Stepwise changes to a minibinder against a bacterial isochorismatase-like domain-containing protein

Target sequence: MAIWDDVLNEEDRKRFLKSNMGGTRGFGKKPALLIVDMTYGFTDSKFRLGHSETGYPAVEATAHLLKKARDKKLPVFFTKPFSEAHQSGIGLWKGGEAKSEEENTIVKQIMPRENEVILQKRRPSAFFGTSLVDMLIYHGIDCLVITGLTTSGCVRASVVDAFSYNYKVIVPEECVGDRSQISHKTSLMDIQMKYGDVLTLDEVTKWMEHAL

Starting binder, 74 residues: DDDDWIEGYFEPYREDPENADRFDPALARRFADLLFRLARDDDDPDKARRARRFLRYFEEYLELLARLRAERRR

Modelled complex:
């Protein structure tokens, strides 16, 4: 039973099955973990763009997955908005306005290690205008496990770009969150139908534990 | 306190009772379930204690919410 079943009517589900949409792409041979914008500013309700009710569950699920990824020595990439958000730098990005140091700090549950990469970005996608692809090529990566905030925003944009570069994409459904449940569920449905595989946290962690 | 985010999860709704309509108890119940599941999967007593702390704050807030709703009916 998919998390988005209550937003997908039966006729649309049948059309997707007939078109062979929603099939799986698999896990690849060389995965990396991409953690998108899990800063206090996007997580915690004390900040304008934060929403604790959907942010902290995604953070806690991601912390669990991150521990498994580190145990398997997978490459890990974090993103956050660029710290110097000048108007010409952020352009038309509605979530890119300047943030305090506290807002732009990655939450403590998933604190990056000294040897882990933190990419700063000026657009929703982790790929746009960053050196992410360069690093993925260097590590020989063929699959991205993508977590982060928000599901319909920076996560979705990053998934689409990863797909466009022909990376296999895995999104653990508990590891992403959005202020709107309709936006969250619809975005996960679109990801499953078009761009990658939406799996449970348990499915992804079992794969990491037993296949890697 | 490593777990101060737990109190902060509920604090906006305590500080401004008019925010009570924006609180979603179904999301909080799913989060509690997740925390207990993760504690069991890791067999981690610290995570279990943290999950119980979250549940305690949640139950205390539900009692407050029920009281506030009863007062609004007058």
């Amino acid at each position: 039973m998919a998390i988005w079943d209550d937003v997908l009517n039966e006729e649309d589900r049948k059309r997707f099955l007939k078109s062979n949409m929603g099939g799986t792409r698999g896990f690849g041979k060389k995965p990396a973990l991409l953690i998108v914008d899990m800063t206090y500013g996007f997580t915690d309700s004390k900040f304008r763009l934060g929403h604790s009710e959907t942010g902290y569950p995604a953070v806690e699920a991601t912390a669990h997955l991150l521990k498994k990824a580190r145990d398997k020595k997978l490459p890990v990439f974090f993103t956050k908005p660029f710290s110097e958000a000048h108007q010409s730098g952020i352009g038309l990005w509605k979530g890119g306005e300047a943030k305090s140091e506290e807002e732009n700090t990655i939450v403590k549950q998933i604190m990056p290690r000294e040897n882990e990469v933190i990419l700063q970005k000026r657009r929703p996608s982790a790929f746009f205008g960053t050196s992410l692809v360069d690093m993925l090529i260097y590590h020989g990566i063929d699959c991205l496990v993508i977590t982060g905030l928000t599901t319909s925003g920076c996560v979705r944009a990053s998934v689409v770009d990863a797909f466009s570069y022909n990376y296999k994409v895995i999104v653990p459904e508990e590891c992403v969150g959005d202020r709107s449940q309709i936006s969250h569920k619809t975005s996960l449905m679109d990801i499953q139908m078009k761009y990658g595989d939406v799996l449970t946290l348990d499915e992804v962690t079992k794969w990491m534990e037993h296949a890697l | 306190d490593d777990d101060d985010w737990i109190e902060g999860y509920f604090e906006p709704y305590r500080e401004d009772p008019e925010n009570a309509d924006r609180f979603d108890p179904a999301l909080a119940r799913r989060f509690a379930d997740l925390l207990f599941r993760l504690a069991r999967d890791d067999d981690d007593p610290d995570k279990a204690r943290r999950a119980r702390r979250f549940l305690r704050y949640f139950e205390e807030y539900l009692e407050l919410l029920a009281r506030l709703r009863a007062e609004r009916r007058r």

All structures and binding effects here were computed, not measured, and may be mistaken.

Step 1 made Y9->F + Y13->I + R22->I + D41->H in the starting binder, the initial reference. The result was a large predicted loss. In the binder's first helix, Y9 had rested against target S52 and E53, and Y13 had hydrogen-bonded to E53. Isoleucine cannot make that bond, which may have mattered, but the variant could not be placed reliably and no single change could be blamed.

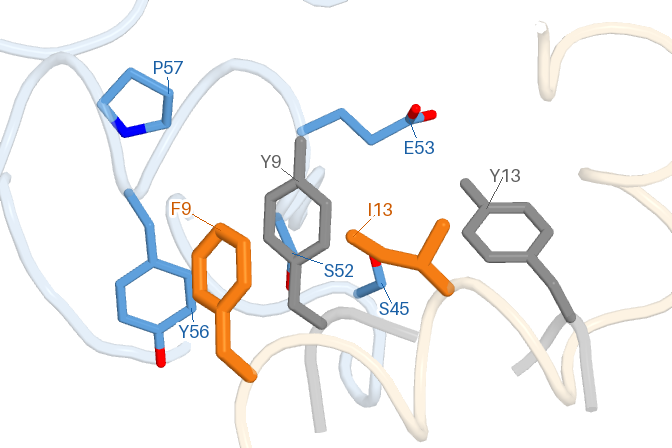
Y9->F and Y13->I near target S52, E53 and Y56, with old side chains gray, new ones orange and target residues blue. These views use one predicted model apiece and draw its polar contacts as dashes; only those that persist from model to model count as bonds in the text.

Step 2, Y9->E + D24->T + F31->M + K47->E, brought a large predicted loss and an uncertain pose. F31, in the binder's third helix, had lain against target Y56, P57 and E60, and methionine lacks its flat ring. Glutamate at position 9 would also have put negative charge beside target E53.

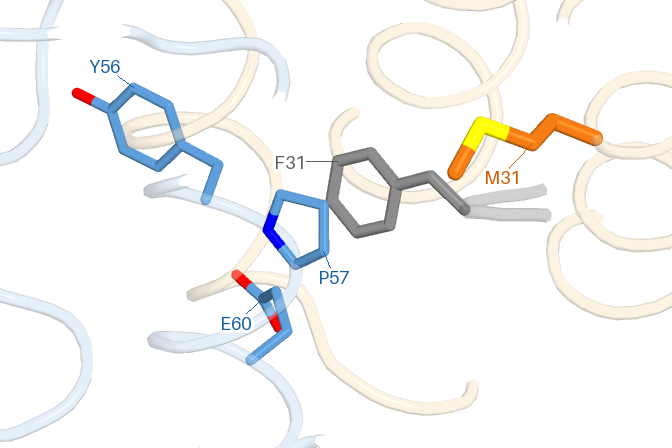
F31->M beside target Y56, P57 and E60.

Step 3 tried P12->M + D16->N + L34->I + L64->R, for a large predicted loss. Of these binder residues, only L34 had been in firm contact, against target P57. Isoleucine branches close to the backbone and suits a helix less well, but with no dependable pose the contacts left the result unexplained.

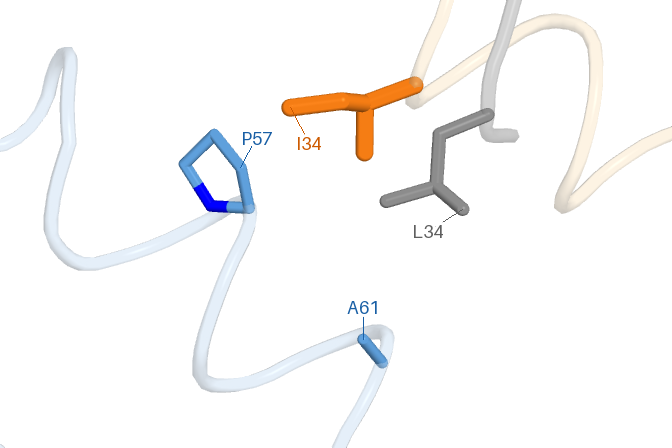
L34->I near target P57 and A61.

In step 4, F23->D + F31->S + L34->F + K47->N gave a large predicted loss. Serine removed the ring that had covered target Y56 and P57, while a bulkier side chain arrived one turn along the helix. That probably spoiled the fit, though the new arrangement was unresolved.

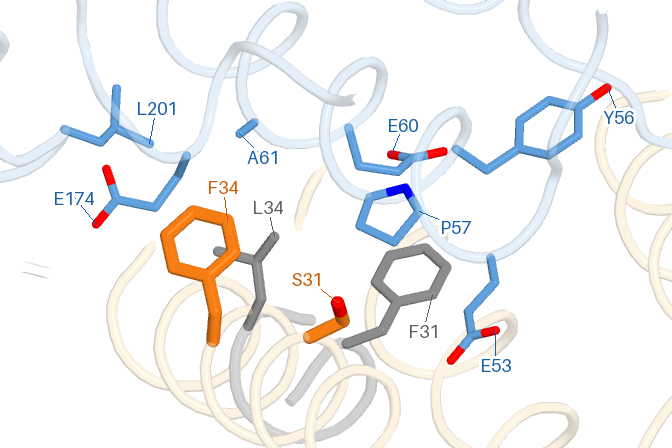
L34->F and F31->S with target Y56, P57, E60 and A61.

Step 5 combined D2->T + Y9->S + F23->L + D41->E. A large predicted loss followed, with no settled binding position. Binder D2, in the opening loop, had made a backbone hydrogen bond to target K108. The likelier cost was at position 9, where serine offered little of tyrosine's surface to target S52 and E53.

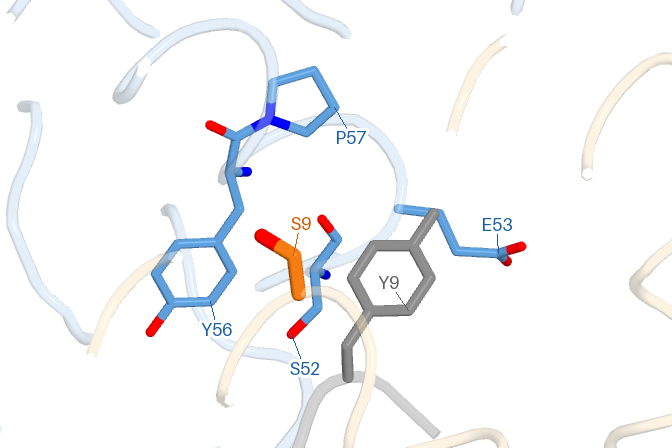
Y9->S near target S52 and E53.

Step 6, D1->N + L27->I + F31->W + L38->F, came out as a large predicted loss. Binder D1 and L27 had only grazed the target, whereas L38 had sat against target E60 and H64. Enlarging both F31 and L38 may have crowded the third helix's contact face, though no trustworthy pose confirmed this.

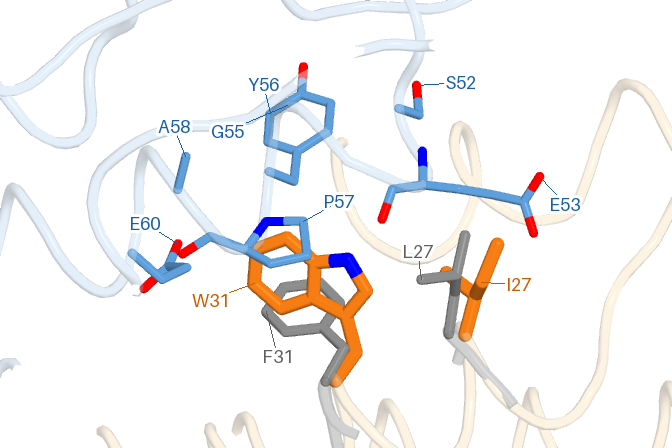
F31->W and L27->I facing target E53, Y56, P57 and E60.

For step 7, Y9->Q + L27->N + L34->V + R37->M, the outcome was a large predicted loss. Methionine could not keep the salt bridge from binder R37 to target E174, valine had less reach toward target P57, and position 9 lost its ring. The variant's placement was too doubtful to separate these effects.

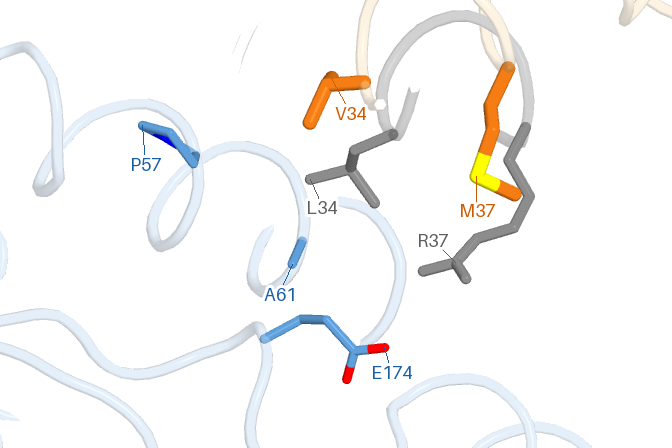
R37->M and L34->V near target P57, A61 and E174.

Step 8 introduced Y13->F + L27->G + L34->F + E59->D and produced a large predicted loss, again without a clear pose. Binder position 13 lost the hydroxyl needed to bond with target E53. Phenylalanine may have been too bulky against target P57, and glycine may have loosened the third helix.

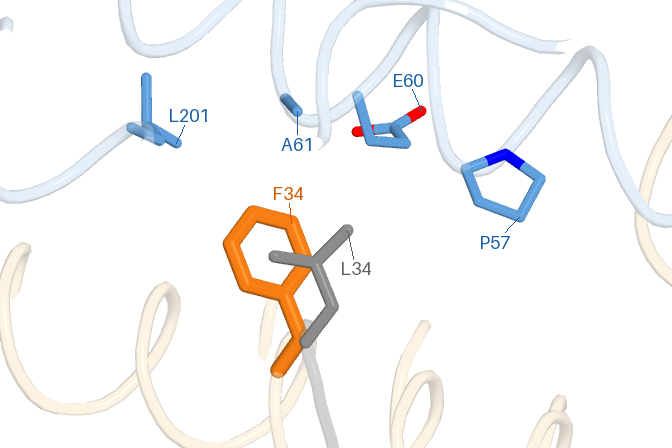
L34->F with target P57, E60 and A61.

Step 9, D2->Q + L34->M + D41->E + E59->D, gave a predicted gain and became the reference. M34 kept the contact with target P57 and also reached A61, plausibly because an unbranched, flexible side chain could follow this nonpolar patch. The longer E41 hydrogen-bonded to target H64, although it remained near the like charge of target D202. Q2 lost the bond to target K108, and D59 had no lasting contact. D41->E and E59->D had each appeared in a losing set, so neither guaranteed a gain. M34 was an attractive explanation but was not tested alone.

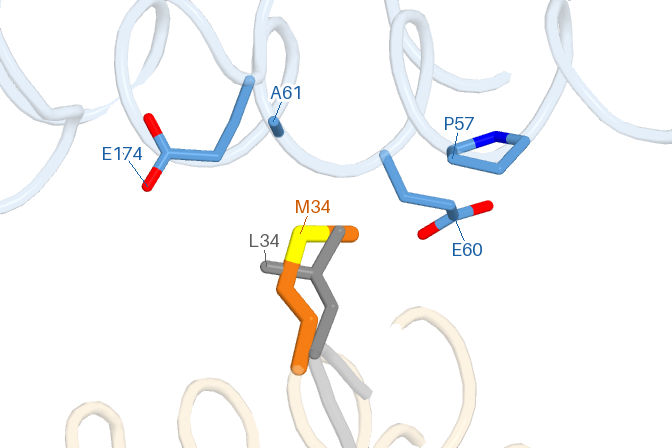
L34->M near target P57 and A61.

Step 10 applied W5->F + L35->M + R37->S + E41->D to the new reference, with a large predicted loss and no reliable pose. Binder W5 had leaned on target Y56, and phenylalanine offered a smaller ring. Shortening E41 may have put target H64 out of reach. L35 had touched target E60, while R37 no longer held its salt bridge in this reference.

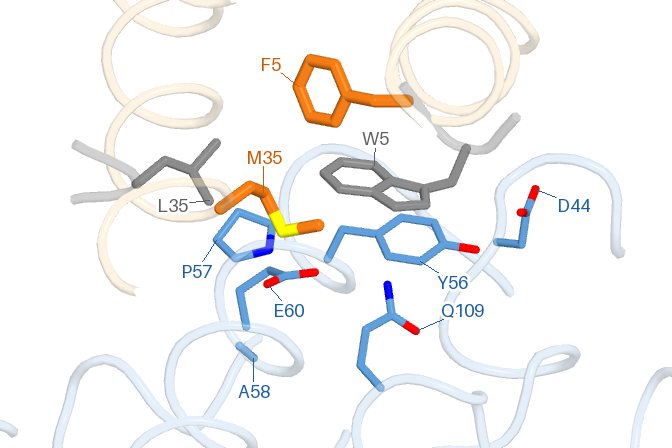
L35->M and W5->F near target Y56 and E60.

Step 11 was D24->N + L27->K + L38->Y + E41->Q, and it led to a large predicted loss. Binder D24 had made a backbone hydrogen bond to target E53, which L27 also touched by then. Glutamine removed the like charge near target D202, but any benefit was hidden. Tyrosine may have been too large for L38's place against target H64, though the pose was uncertain.

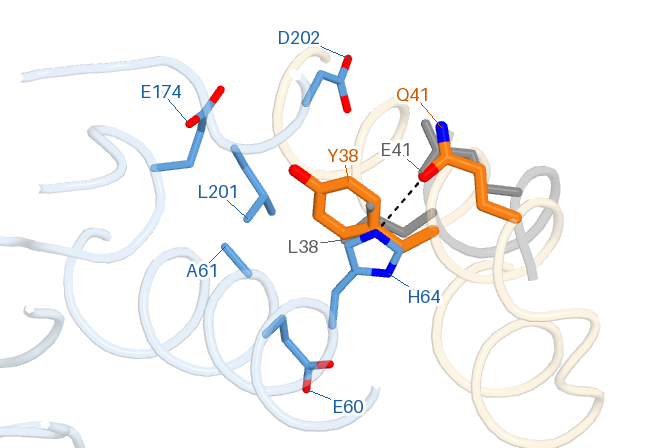
L38->Y and E41->Q near target H64, L201 and D202.

With Y9->R + R37->Y + L38->Q, step 12 showed a large predicted loss. Arginine might have paired with target E53, yet no convincing complex formed. Giving up the Y9 ring and the nonpolar L38 surface against target H64 could have outweighed any attraction.

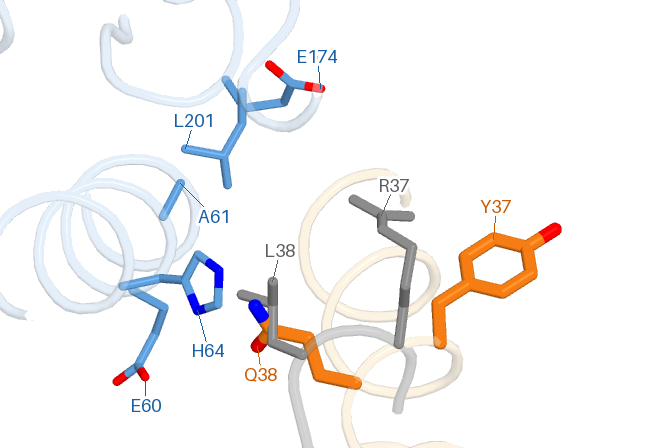
L38->Q and R37->Y near target H64, E174 and L201.

Step 13, Y9->D + M34->K + L38->D + R50->K, returned a large predicted loss and no definite placement. Charged groups replaced side chains that had packed against target S52, E53, P57, A61 and H64. Burying charges is costly, and D9 would probably have been repelled by target E53 as well.

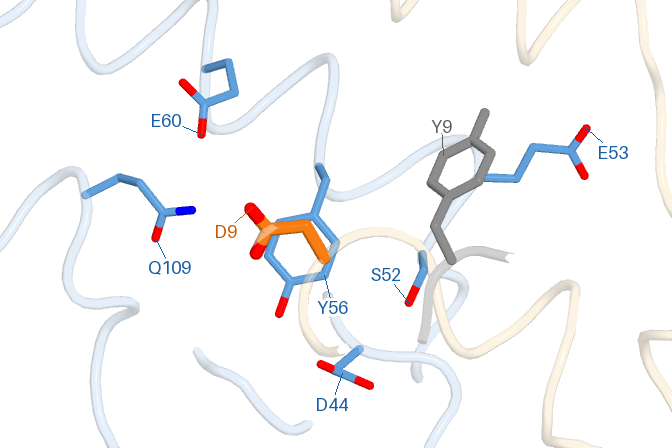
Y9->D near target S52, E53 and Y56.

Step 14 made L27->A + L35->M + F58->L. This was a large predicted gain, and the variant became the reference. A27 gave up the contact with target E53, M35 stayed against target E60, and L58, in the fourth helix, had no steady target contact. The new contacts lay elsewhere: binder L38 reached target L201, and binder D42 packed against target H64 and K67. Binder E41 was also no longer close to target D202. The changes may have let the helices settle differently, but none was isolated, and L35->M had also been part of the loss in step 10.

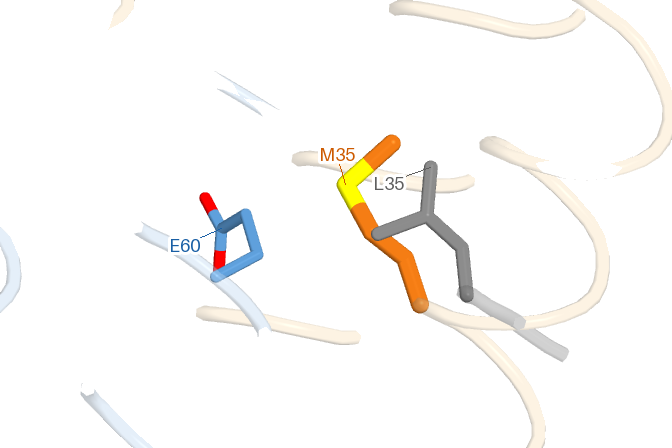
L35->M beside target E60.

Step 15 tested Q2->E + M35->Q + K47->N and met a large predicted loss, with the pose in doubt. In the new reference, binder Q2 had regained the backbone bond to target K108, and binder K47 had formed a salt bridge to target E60 and a hydrogen bond to its backbone. Short, neutral asparagine could not keep that salt bridge, and glutamine made position 35 more polar against the same residue.

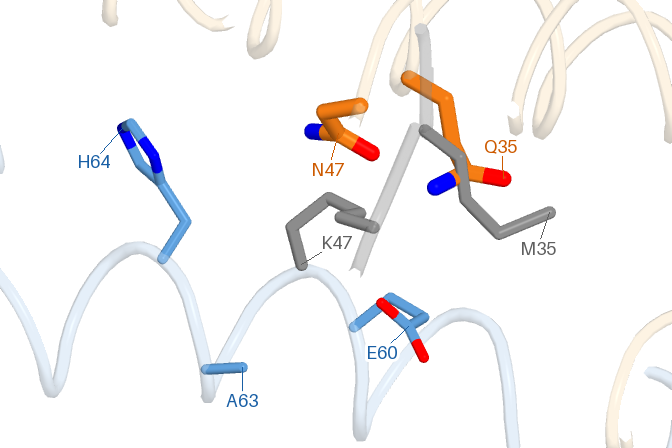
K47->N and M35->Q near target E60, A63 and H64.

Step 16, Q2->W + W5->R + Y13->M + F31->G, resulted in a large predicted loss. It removed the rings of W5 and F31 from target Y56, along with Y13's hydrogen bond to target E53. Too little of that contact surface probably remained, and the variant found no credible position.

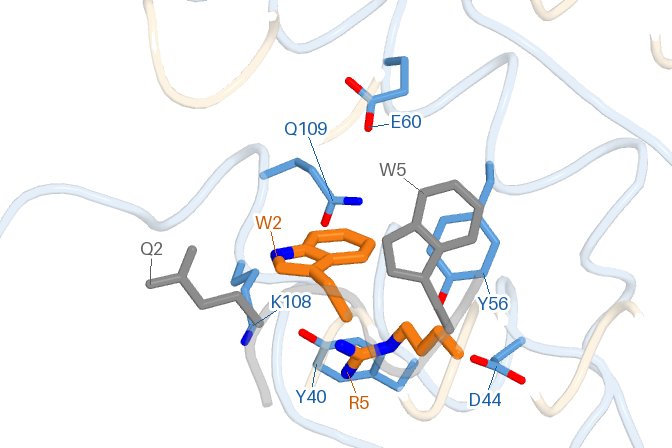
W5->R and Q2->W near target Y56, K108 and Q109.

The best design was the step 14 reference, a large predicted gain over the start with a confidently modelled interface. It carried D2->Q + L27->A + L34->M + L35->M + D41->E + F58->L + E59->D.

Final sequence: DQDDWIEGYFEPYREDPENADRFDPAAARRFADMMFRLAREDDDPDKARRARRFLRYLDEYLELLARLRAERRR

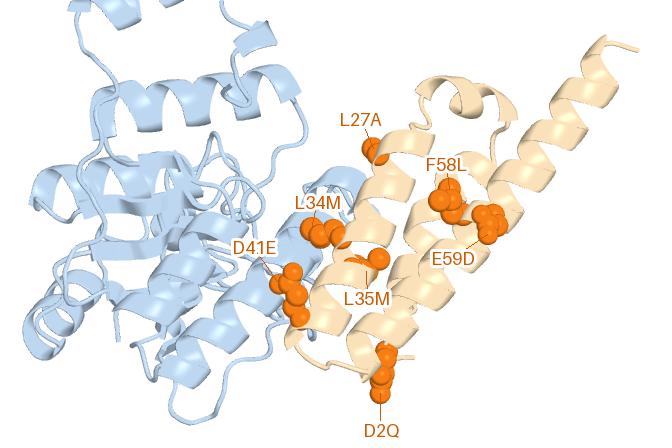
The final complex, with the target pale blue, the binder pale orange and side chains that differ from the start as orange spheres.

The predictions favored a binder that covered the target's helical surface from S52 to K67. At one end they favored aromatic residues: binder W5 on target Y56, Y9 on target S52 and E53, Y13 hydrogen-bonding to target E53, and F31 across target Y56, P57 and E60. Further along they favored medium-sized nonpolar side chains, with binder M34 on target P57 and A61, M35 on target E60, and L38 on target H64 and L201. Around the edge, binder K47 and R50 supplied positive charge to target E60, E41 and D42 met target H64, and Q2 made a backbone bond to target K108.

The predictions disfavored sets that replaced those aromatic residues, put rings or polar groups at binder positions 34 and 38, or removed the charge at position 47. Acidic side chains near target E53 or D202 also looked best avoided. Because every step combined several changes, these preferences remained inferences about individual positions.